The target is YfbV, a UPF0208 family membrane protein from Succinivibrionaceae. Its binding site is a largely helical, hydrophobic surface with polar and charged residues alongside.

Target sequence: MSFIKTFKDGIKYMEIWPEDPILGSIFTEGRVKYIMRLGKYLLPPFIMFLIVWNFIMGGGLKGVEFFYTLKSNWPVTLCCVLFLLVLPLQGYYWFGKRASVKLNKKQKLYYEDLCKKLQKEPLLDPVMMDFAVTVKEGLDKFGRDILKTL

Starting binder, 64 residues: SDEDDEEMRKQQEKDYAESEAIIKSRLAFFASLLSLNGNKELTKSAIELMTIAAKIWLSPLAPP

Here is the predicted structure of the unmutated complex.
């Protein structure tokens, strides 16, 4: 299994996953998608805060020159930034691994019933990606009522 | 059925445990690297901030 393929699958799966409270109460995908989106908007300002905070903790309040403080403490700041940037990558990887998980019995039965309503042939061995695509199609055609039988 | 719900809960617990283990390992490595820096106050602050970020990231994976 390719690491890069898993990442690409994760990006696609996260994009496809429908955001709905009923799905969110059953599956973790919606909650993880939410934190990933929140991170996209909050991570850049948090990194900027971190750079300033590390400057202060590195002696900036004690009258040490700005550039000397930054020069002395940059390895710590770099490590922090790298730690933070790996978090979104782990999130995409998680989605990629989730995309290939086989459906359980309840999920497969629901998937097959929904395929019948959509007049499409169900796959013999569906995975979570197939489930998500089918649910998204069902939501587009029939509305949210299809989720009430989950 | 109760059987399918139990399978779902076990999968969520497994996902959380795997993600938690990865993040704890990275945080320990991070702390180990920072121990090379002589500024203890900065090092402690950095570890605390990264721990907070890690906890926030893990929160949606936690079982209900």
């Amino acid at each position: 299994m390719s690491f890069i393929k898993t990442f690409k699958d994760g990006i696609k799966y996260m994009e496809i996953w429908p955001e709905d409270p009923i799905l969110g109460s059953i599956f973790t995908e919606g909650r993880v998608k939410y934190i990933m989106r929140l991170g996209k908007y909050l991570l850049p300002p948090f990194i900027m805060f971190l750079i300033v905070w590390n400057f202060i903790m590195g002696g900036g309040l004690k009258g040490v020159e700005f550039f000397y403080t930054l020069k002395s403490n940059w390895p710590v700041t770099l490590c922090c930034v790298l730690f933070l940037l790996v978090l979104p990558l782990q999130g995409y990887y998680w989605f990629g691994k989730r995309a290939s998980v086989k459906l359980n019995k309840k999920q497969k039965l629901y998937y097959e019933d929904l395929c019948k309503k959509l007049q499409k042939e169900p796959l013999l061995d569906p995975v979570m990606m197939d489930f998500a695509v089918t649910v998204k199609e069902g939501l587009d055609k029939f509305g949210r009522d299809i989720l009430k039988t989950l | 059925s109760d059987e399918d719900d139990e399978e779902m809960r076990k999968q969520q617990e497994k996902d959380y445990a795997e993600s938690e283990a990865i993040i704890k390992s990275r945080l320990a490595f991070f702390a180990s690297l920072l121990s090379l820096n002589g500024n203890k106050e900065l090092t402690k602050s950095a570890i605390e901030l990264m721990t907070i970020a890690a906890k926030i990231w893990l929160s949606p994976l936690a079982p209900p």

All structures and binding effects described here are computed, not measured in a laboratory. Each candidate mutates the reference, the best binder so far, initially the starting design.

## Candidate 1

For p.Phe30Tyr with p.Leu34Gln, the predicted result is a loss of binding relative to the reference. Gln34 adds a hydrogen bond to the target's Val76 backbone, while Tyr30 trades target Cys80 for Leu82. Added polarity may suit this hydrophobic patch poorly.

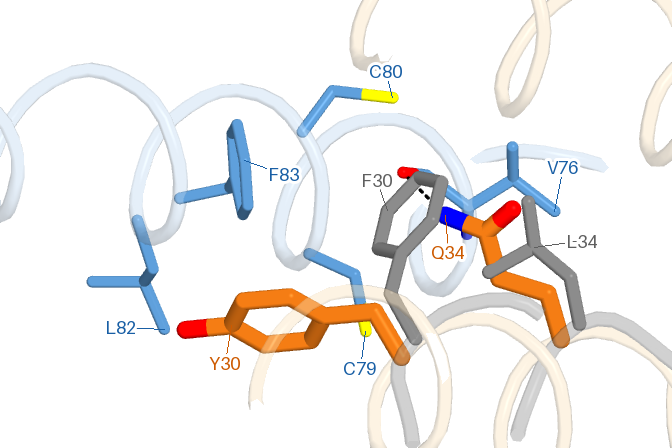
Mutations p.Phe30Tyr and p.Leu34Gln (old side chains gray, new orange) with target Val76, Cys79 and Phe83 (blue). These views use one predicted model apiece and draw its polar contacts as dashes; the discussion ignores those that don't recur across predictions.

## Candidate 2

With p.Trp57His and p.Pro64Asn, predicted affinity increases. His57 preserves tryptophan's hydrogen bond to the target's Leu87 backbone and adds one to target Gln90. Asn64 hydrogen-bonds to target Arg31, which proline only grazes. Either polar pairing could explain the gain, and both mutations enter the reference.

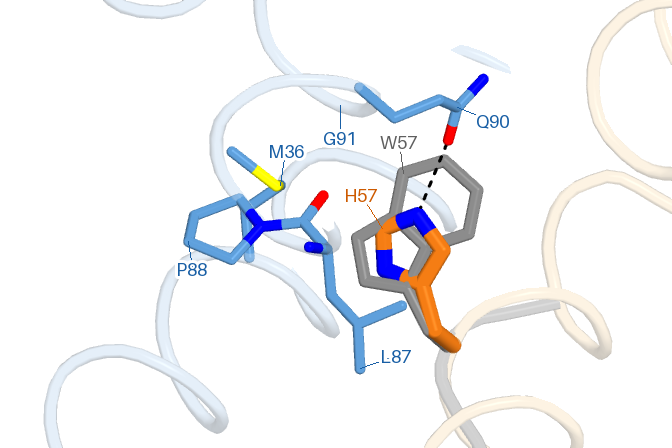
Mutation p.Trp57His with target Leu87, Gln90 and Gly91.

## Candidate 3

The p.Ser45Asp and p.Pro63Arg variant is expected to lose much affinity. It cannot be placed reliably on the target, so its contacts are unknown. Ser45 lies against target Trp53, where a charge may be costly; Pro63 has no steady partner.

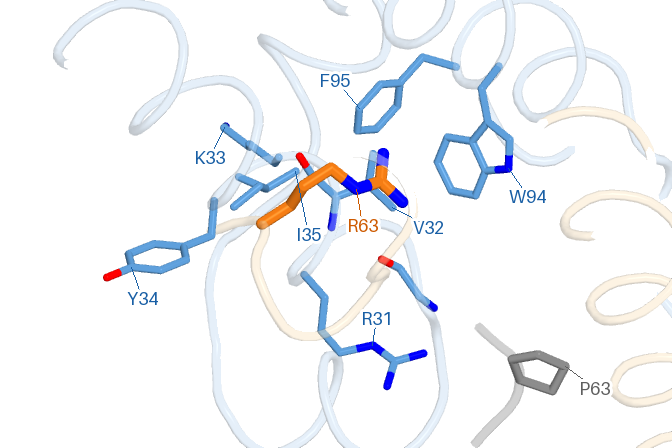
Mutation p.Pro63Arg, overlaid on the reference pose, with target Arg31, Val32 and Ile35.

## Candidate 4

The p.Leu49Phe and p.Met50Tyr form is predicted to grip far less tightly, and no trustworthy pose emerges. In the reference, Leu49 meets target Leu50, and Met50 meets target Cys80 and Phe83. Rigid rings may overcrowd this face of the binder's second helix.

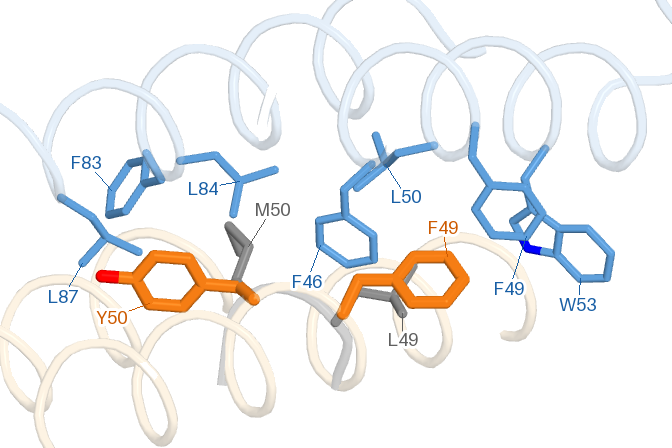
Mutations p.Leu49Phe and p.Met50Tyr with target Phe46, Leu50 and Phe83.

## Candidate 5

I read the prediction for p.Leu27Met with p.Leu49Lys as a loss for binding. Met27 still touches target Phe83. Lys49 reaches beyond target Leu50 to Phe49 and Trp53, but placing a charge among hydrophobic residues may cost more than the extra packing returns.

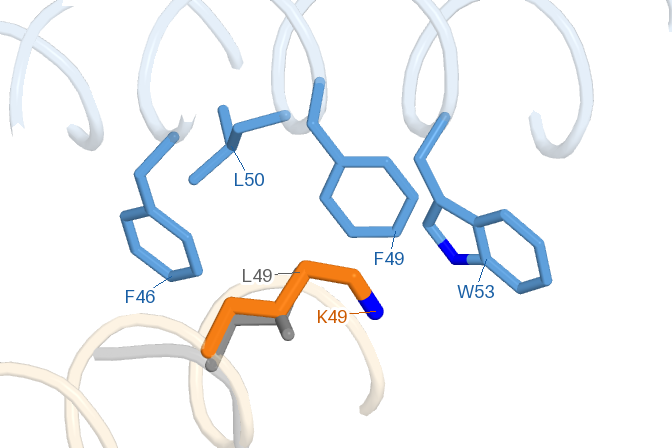
Mutation p.Leu49Lys with target Phe49, Leu50 and Trp53.

## Candidate 6

For p.Met8Glu with p.Gly38Ser, the computed result is a gain in binding. Glu8, in the first helix, gives up methionine's contact with target Ile26 but keeps Phe27, adding a salt bridge to target Arg98 and a hydrogen bond to Gln107. Loop position 38 has no steady target contact before or after. Charge pairing is a plausible explanation, though neither mutation is tested alone. Both join the reference.

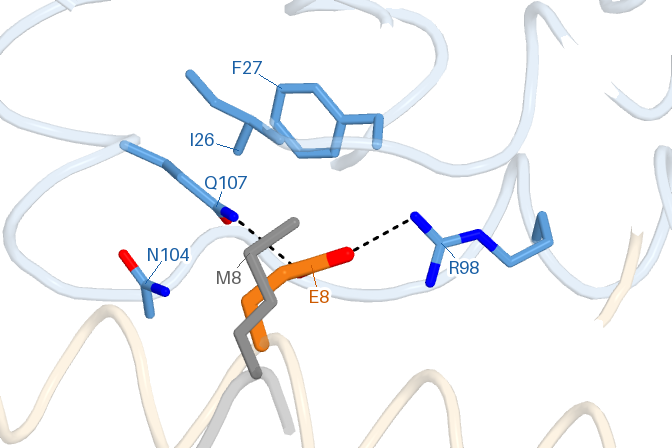
Mutation p.Met8Glu with target Phe27, Arg98 and Gln107.

## Candidate 7

With p.Asn37Leu and p.Leu61Tyr, predicted affinity falls sharply, leaving no dependable pose. In the reference, Asn37 touches target Val76, and Leu61 rests against target Val32 and Trp94. Leucine may distort the binder's loop, or tyrosine may be too bulky.

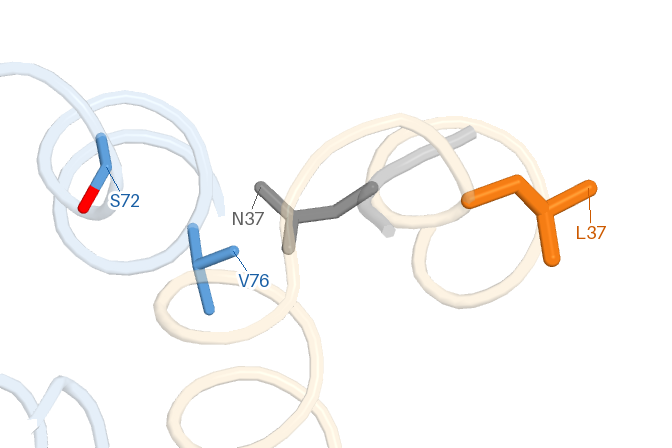
Mutation p.Asn37Leu, overlaid on the reference pose, with target Ser72 and Val76.

## Candidate 8

The p.Gln11Glu and p.Leu49Met variant is predicted to lose a great deal of affinity. Position 11 leaves target Val101 and only brushes Arg98, while Met49 shifts from target Phe46 toward Phe49 and Trp53. Binder Asp5 also loses its salt bridge to target Lys106, suggesting a loosened first helix.

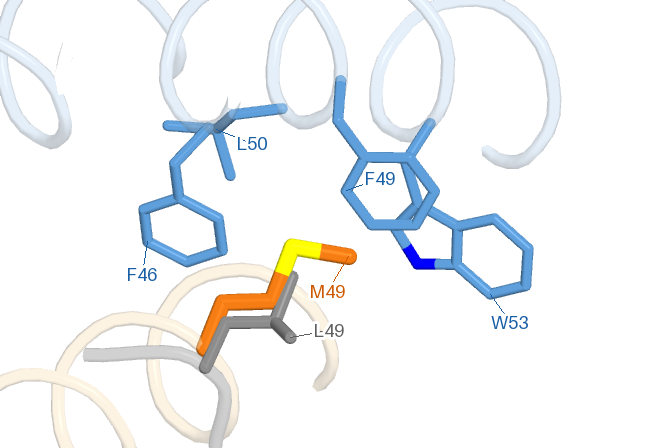
Mutation p.Leu49Met with target Phe46, Phe49, Leu50 and Trp53.

## Candidate 9

The p.Asp4Ala and p.Arg26Val form grips about as tightly in the model, and the reference stands. Ala4 retains the hydrogen bond to target Asn104, which uses the binder's backbone. Val26 still meets target Phe83 and Val86, suggesting that packing matters more here than arginine's charge.

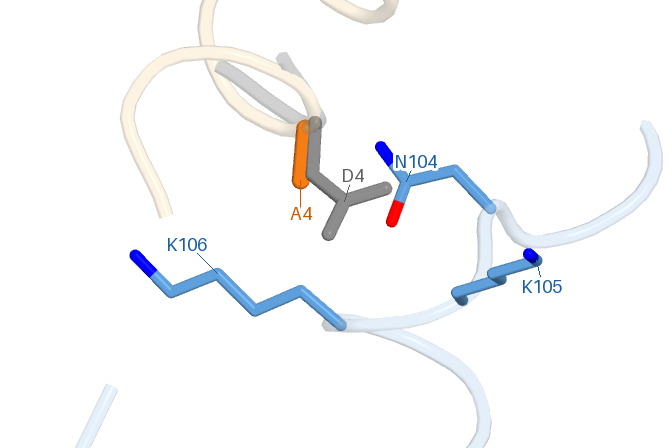
Mutation p.Asp4Ala with target Asn104 and Lys106.

## Candidate 10

As I see it, p.Gln11Asn with p.Ala62Tyr is a predicted loss for binding. The shorter Asn11 no longer reaches target Val101, and Tyr62 loses alanine's backbone hydrogen bond to target Arg31. A bulky side chain may displace the binder's tail.

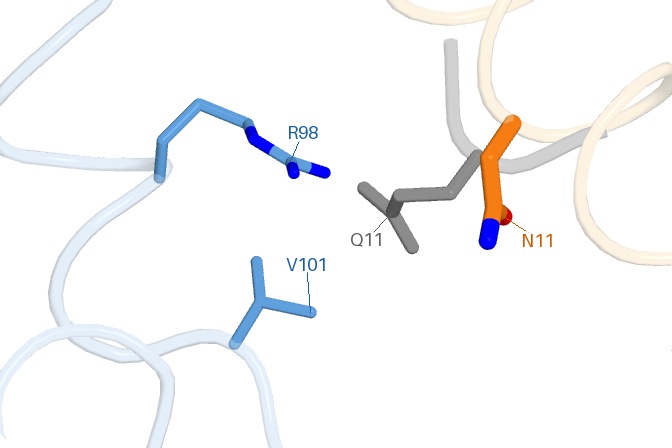
Mutation p.Gln11Asn with target Arg98 and Val101.

## Candidate 11

For p.Ile23Leu with p.Asn37Phe, the modelled result is a large loss of binding. Ile23 normally contacts target Leu87 and Gln90, and Asn37 target Val76. Altered shape at either position could be responsible, but the pose is too uncertain to tell.

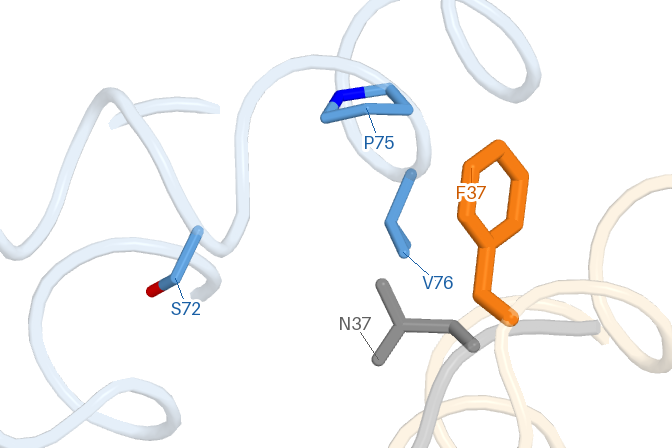
Mutation p.Asn37Phe, overlaid on the reference pose, with target Pro75 and Val76.

## Candidate 12

With p.Leu27Ile and p.Asn37Gln, computed affinity drops steeply. The positions keep their respective target partners, Phe83 and Val76, so local contacts do not explain the result. Farther away, binder Gln11 loses target Val101, and binder Asp15 its salt bridge to target Arg98.

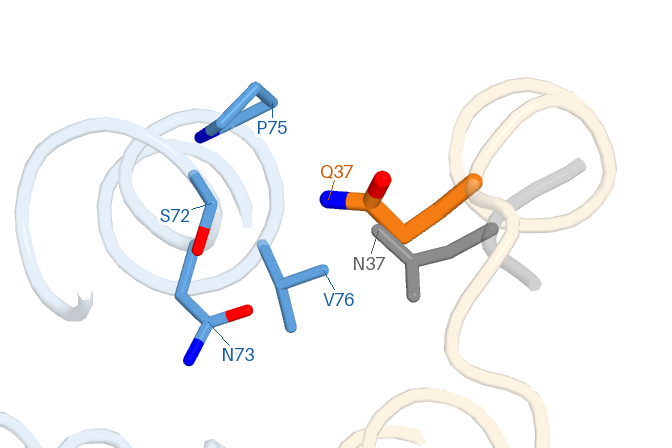
Mutation p.Asn37Gln with target Asn73, Pro75 and Val76.

## Candidate 13

The p.Ile23Val and p.Leu33Met variant is expected to roughly keep the reference's affinity, and is not carried forward. Val23, branched like isoleucine, preserves packing against target Leu87 and Gln90. Met33 largely withdraws from target Cys79, suggesting that leucine's contact there contributes little.

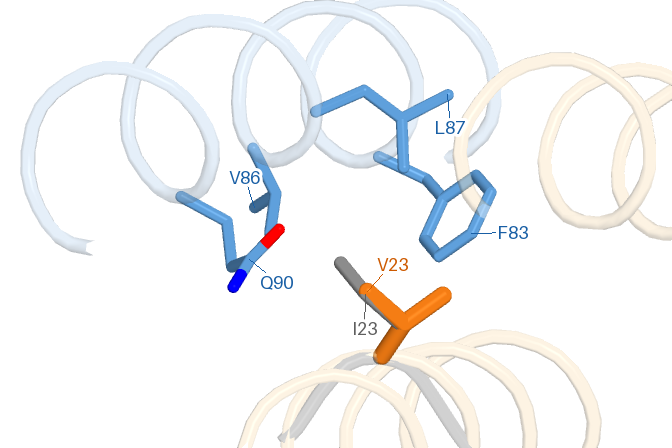
Mutation p.Ile23Val with target Leu87 and Gln90.

## Candidate 14

The p.Asp5Glu and p.Leu34Tyr form is modelled as gripping much less tightly. Tyr34 adds target Cys80 to Val76 and Cys79, but Glu5 loses the salt bridge to target Lys106, and binder Asp4 disengages too. Keeping a charge need not keep its pairing geometry.

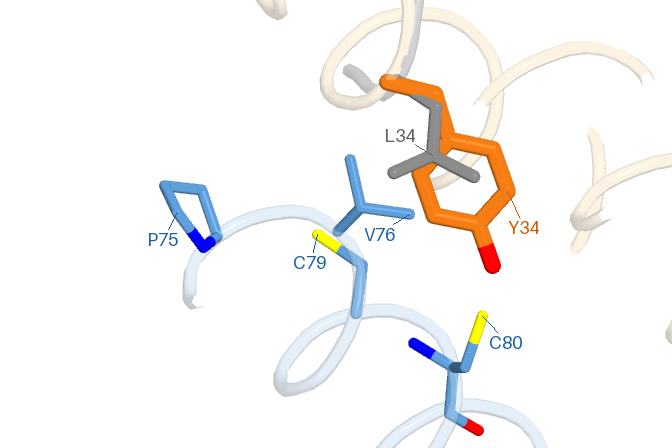
Mutation p.Leu34Tyr with target Val76, Cys79 and Cys80.

## Candidate 15

I take p.Asp4Thr with p.Asn39Leu as a large predicted loss for binding, with no credible pose. Asp4 ordinarily lies against target Asn104 and Lys106. Asn39 hydrogen-bonds to the target's Met57 backbone, a link that nonpolar leucine presumably cannot replace.

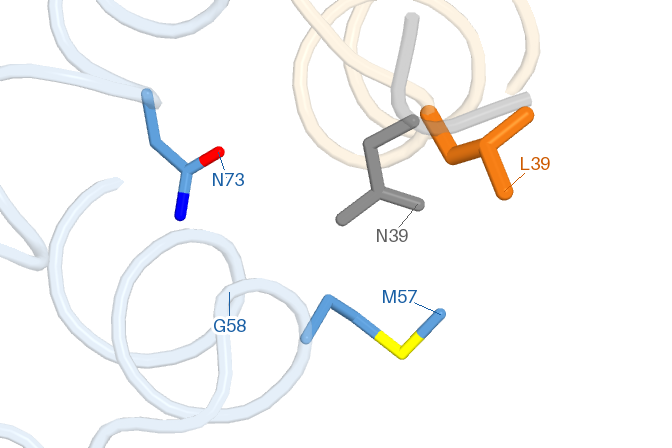
Mutation p.Asn39Leu, overlaid on the reference pose, with target Met57 and Gly58.

## Candidate 16

For p.Ala53Val with p.Ala62Leu, the predicted result is weaker binding. Val53 packs more fully than alanine, against target Phe46, Leu84 and Leu87. However, Leu62 loses the backbone hydrogen bond to target Arg31, and binder Glu8 loses target Phe27 and Gln107, which may outweigh that packing.

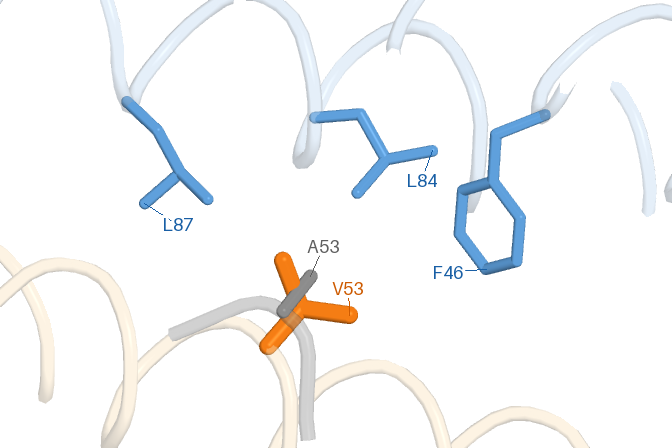
Mutation p.Ala53Val with target Phe46, Leu84 and Leu87.

## Candidate 17

With p.Glu7Asn and p.Leu42Glu, modelled affinity decreases. Position 7 gives up only a faint touch on target Asn104. Leu42 nestles among target Asn54, Met57, Asn73 and Val76, whereas Glu42 retains only the valine, perhaps because its carboxylate resists burial.

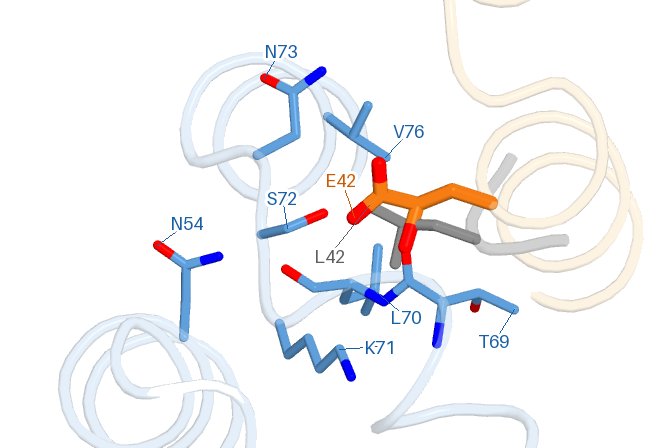
Mutation p.Leu42Glu with target Asn54, Asn73 and Val76.

## Candidate 18

The p.Glu8Met and p.His57Trp variant is predicted to lose substantial affinity. Restoring these starting residues removes position 8's links to target Arg98 and Gln107, and position 57's hydrogen bond to target Gln90. This supports the value of those polar contacts together, without separating their contributions.

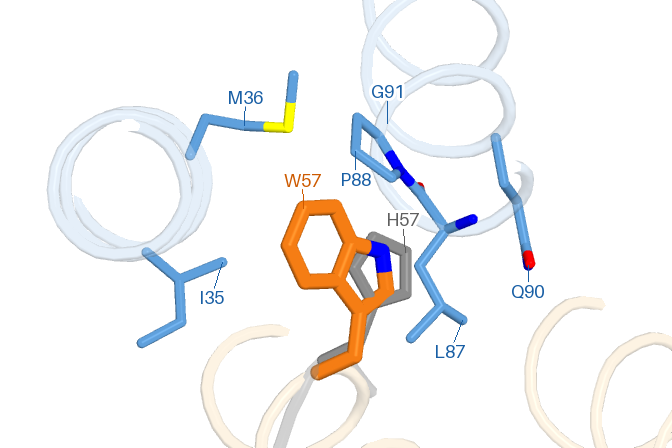
Mutation p.His57Trp with target Leu87, Gln90 and Gly91.

## What the target wants

The best design is candidate 6, carrying p.Met8Glu, p.Gly38Ser, p.Trp57His and p.Pro64Asn, and it is predicted to bind better than the start.

Final sequence: SDEDDEEERKQQEKDYAESEAIIKSRLAFFASLLSLNSNKELTKSAIELMTIAAKIHLSPLAPN

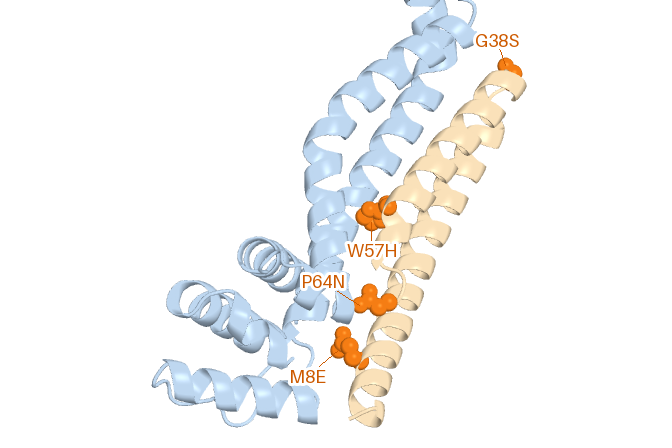
The final complex, with the target pale blue, the binder pale orange and its mutated side chains as orange spheres.

The predictions favor a hydrophobic center of closely fitting side chains. Binder Leu27, Phe30, Met50 and Ala54 surround target Phe83, while binder Leu34 and Leu42 cover target Val76. Binder Leu49 meets target Phe46 and Leu50, and binder Leu61 meets target Val32 and Trp94. Valine appears sufficient at binder positions 23 and 26.

Around that center, they favor matched polar partners: binder Asp5 for target Lys106, binder Glu8 and Asp15 for target Arg98, binder His57 for target Gln90, and binder Asn64 for target Arg31.

On the binder, they favor keeping Gln11, Asn37, Asn39 and a small Ala62, and avoiding charges at 42, 45 and 49 or new aromatic rings at 34, 49, 50 and 61. Because every mutation is tried with a partner, these preferences for individual positions remain inferences.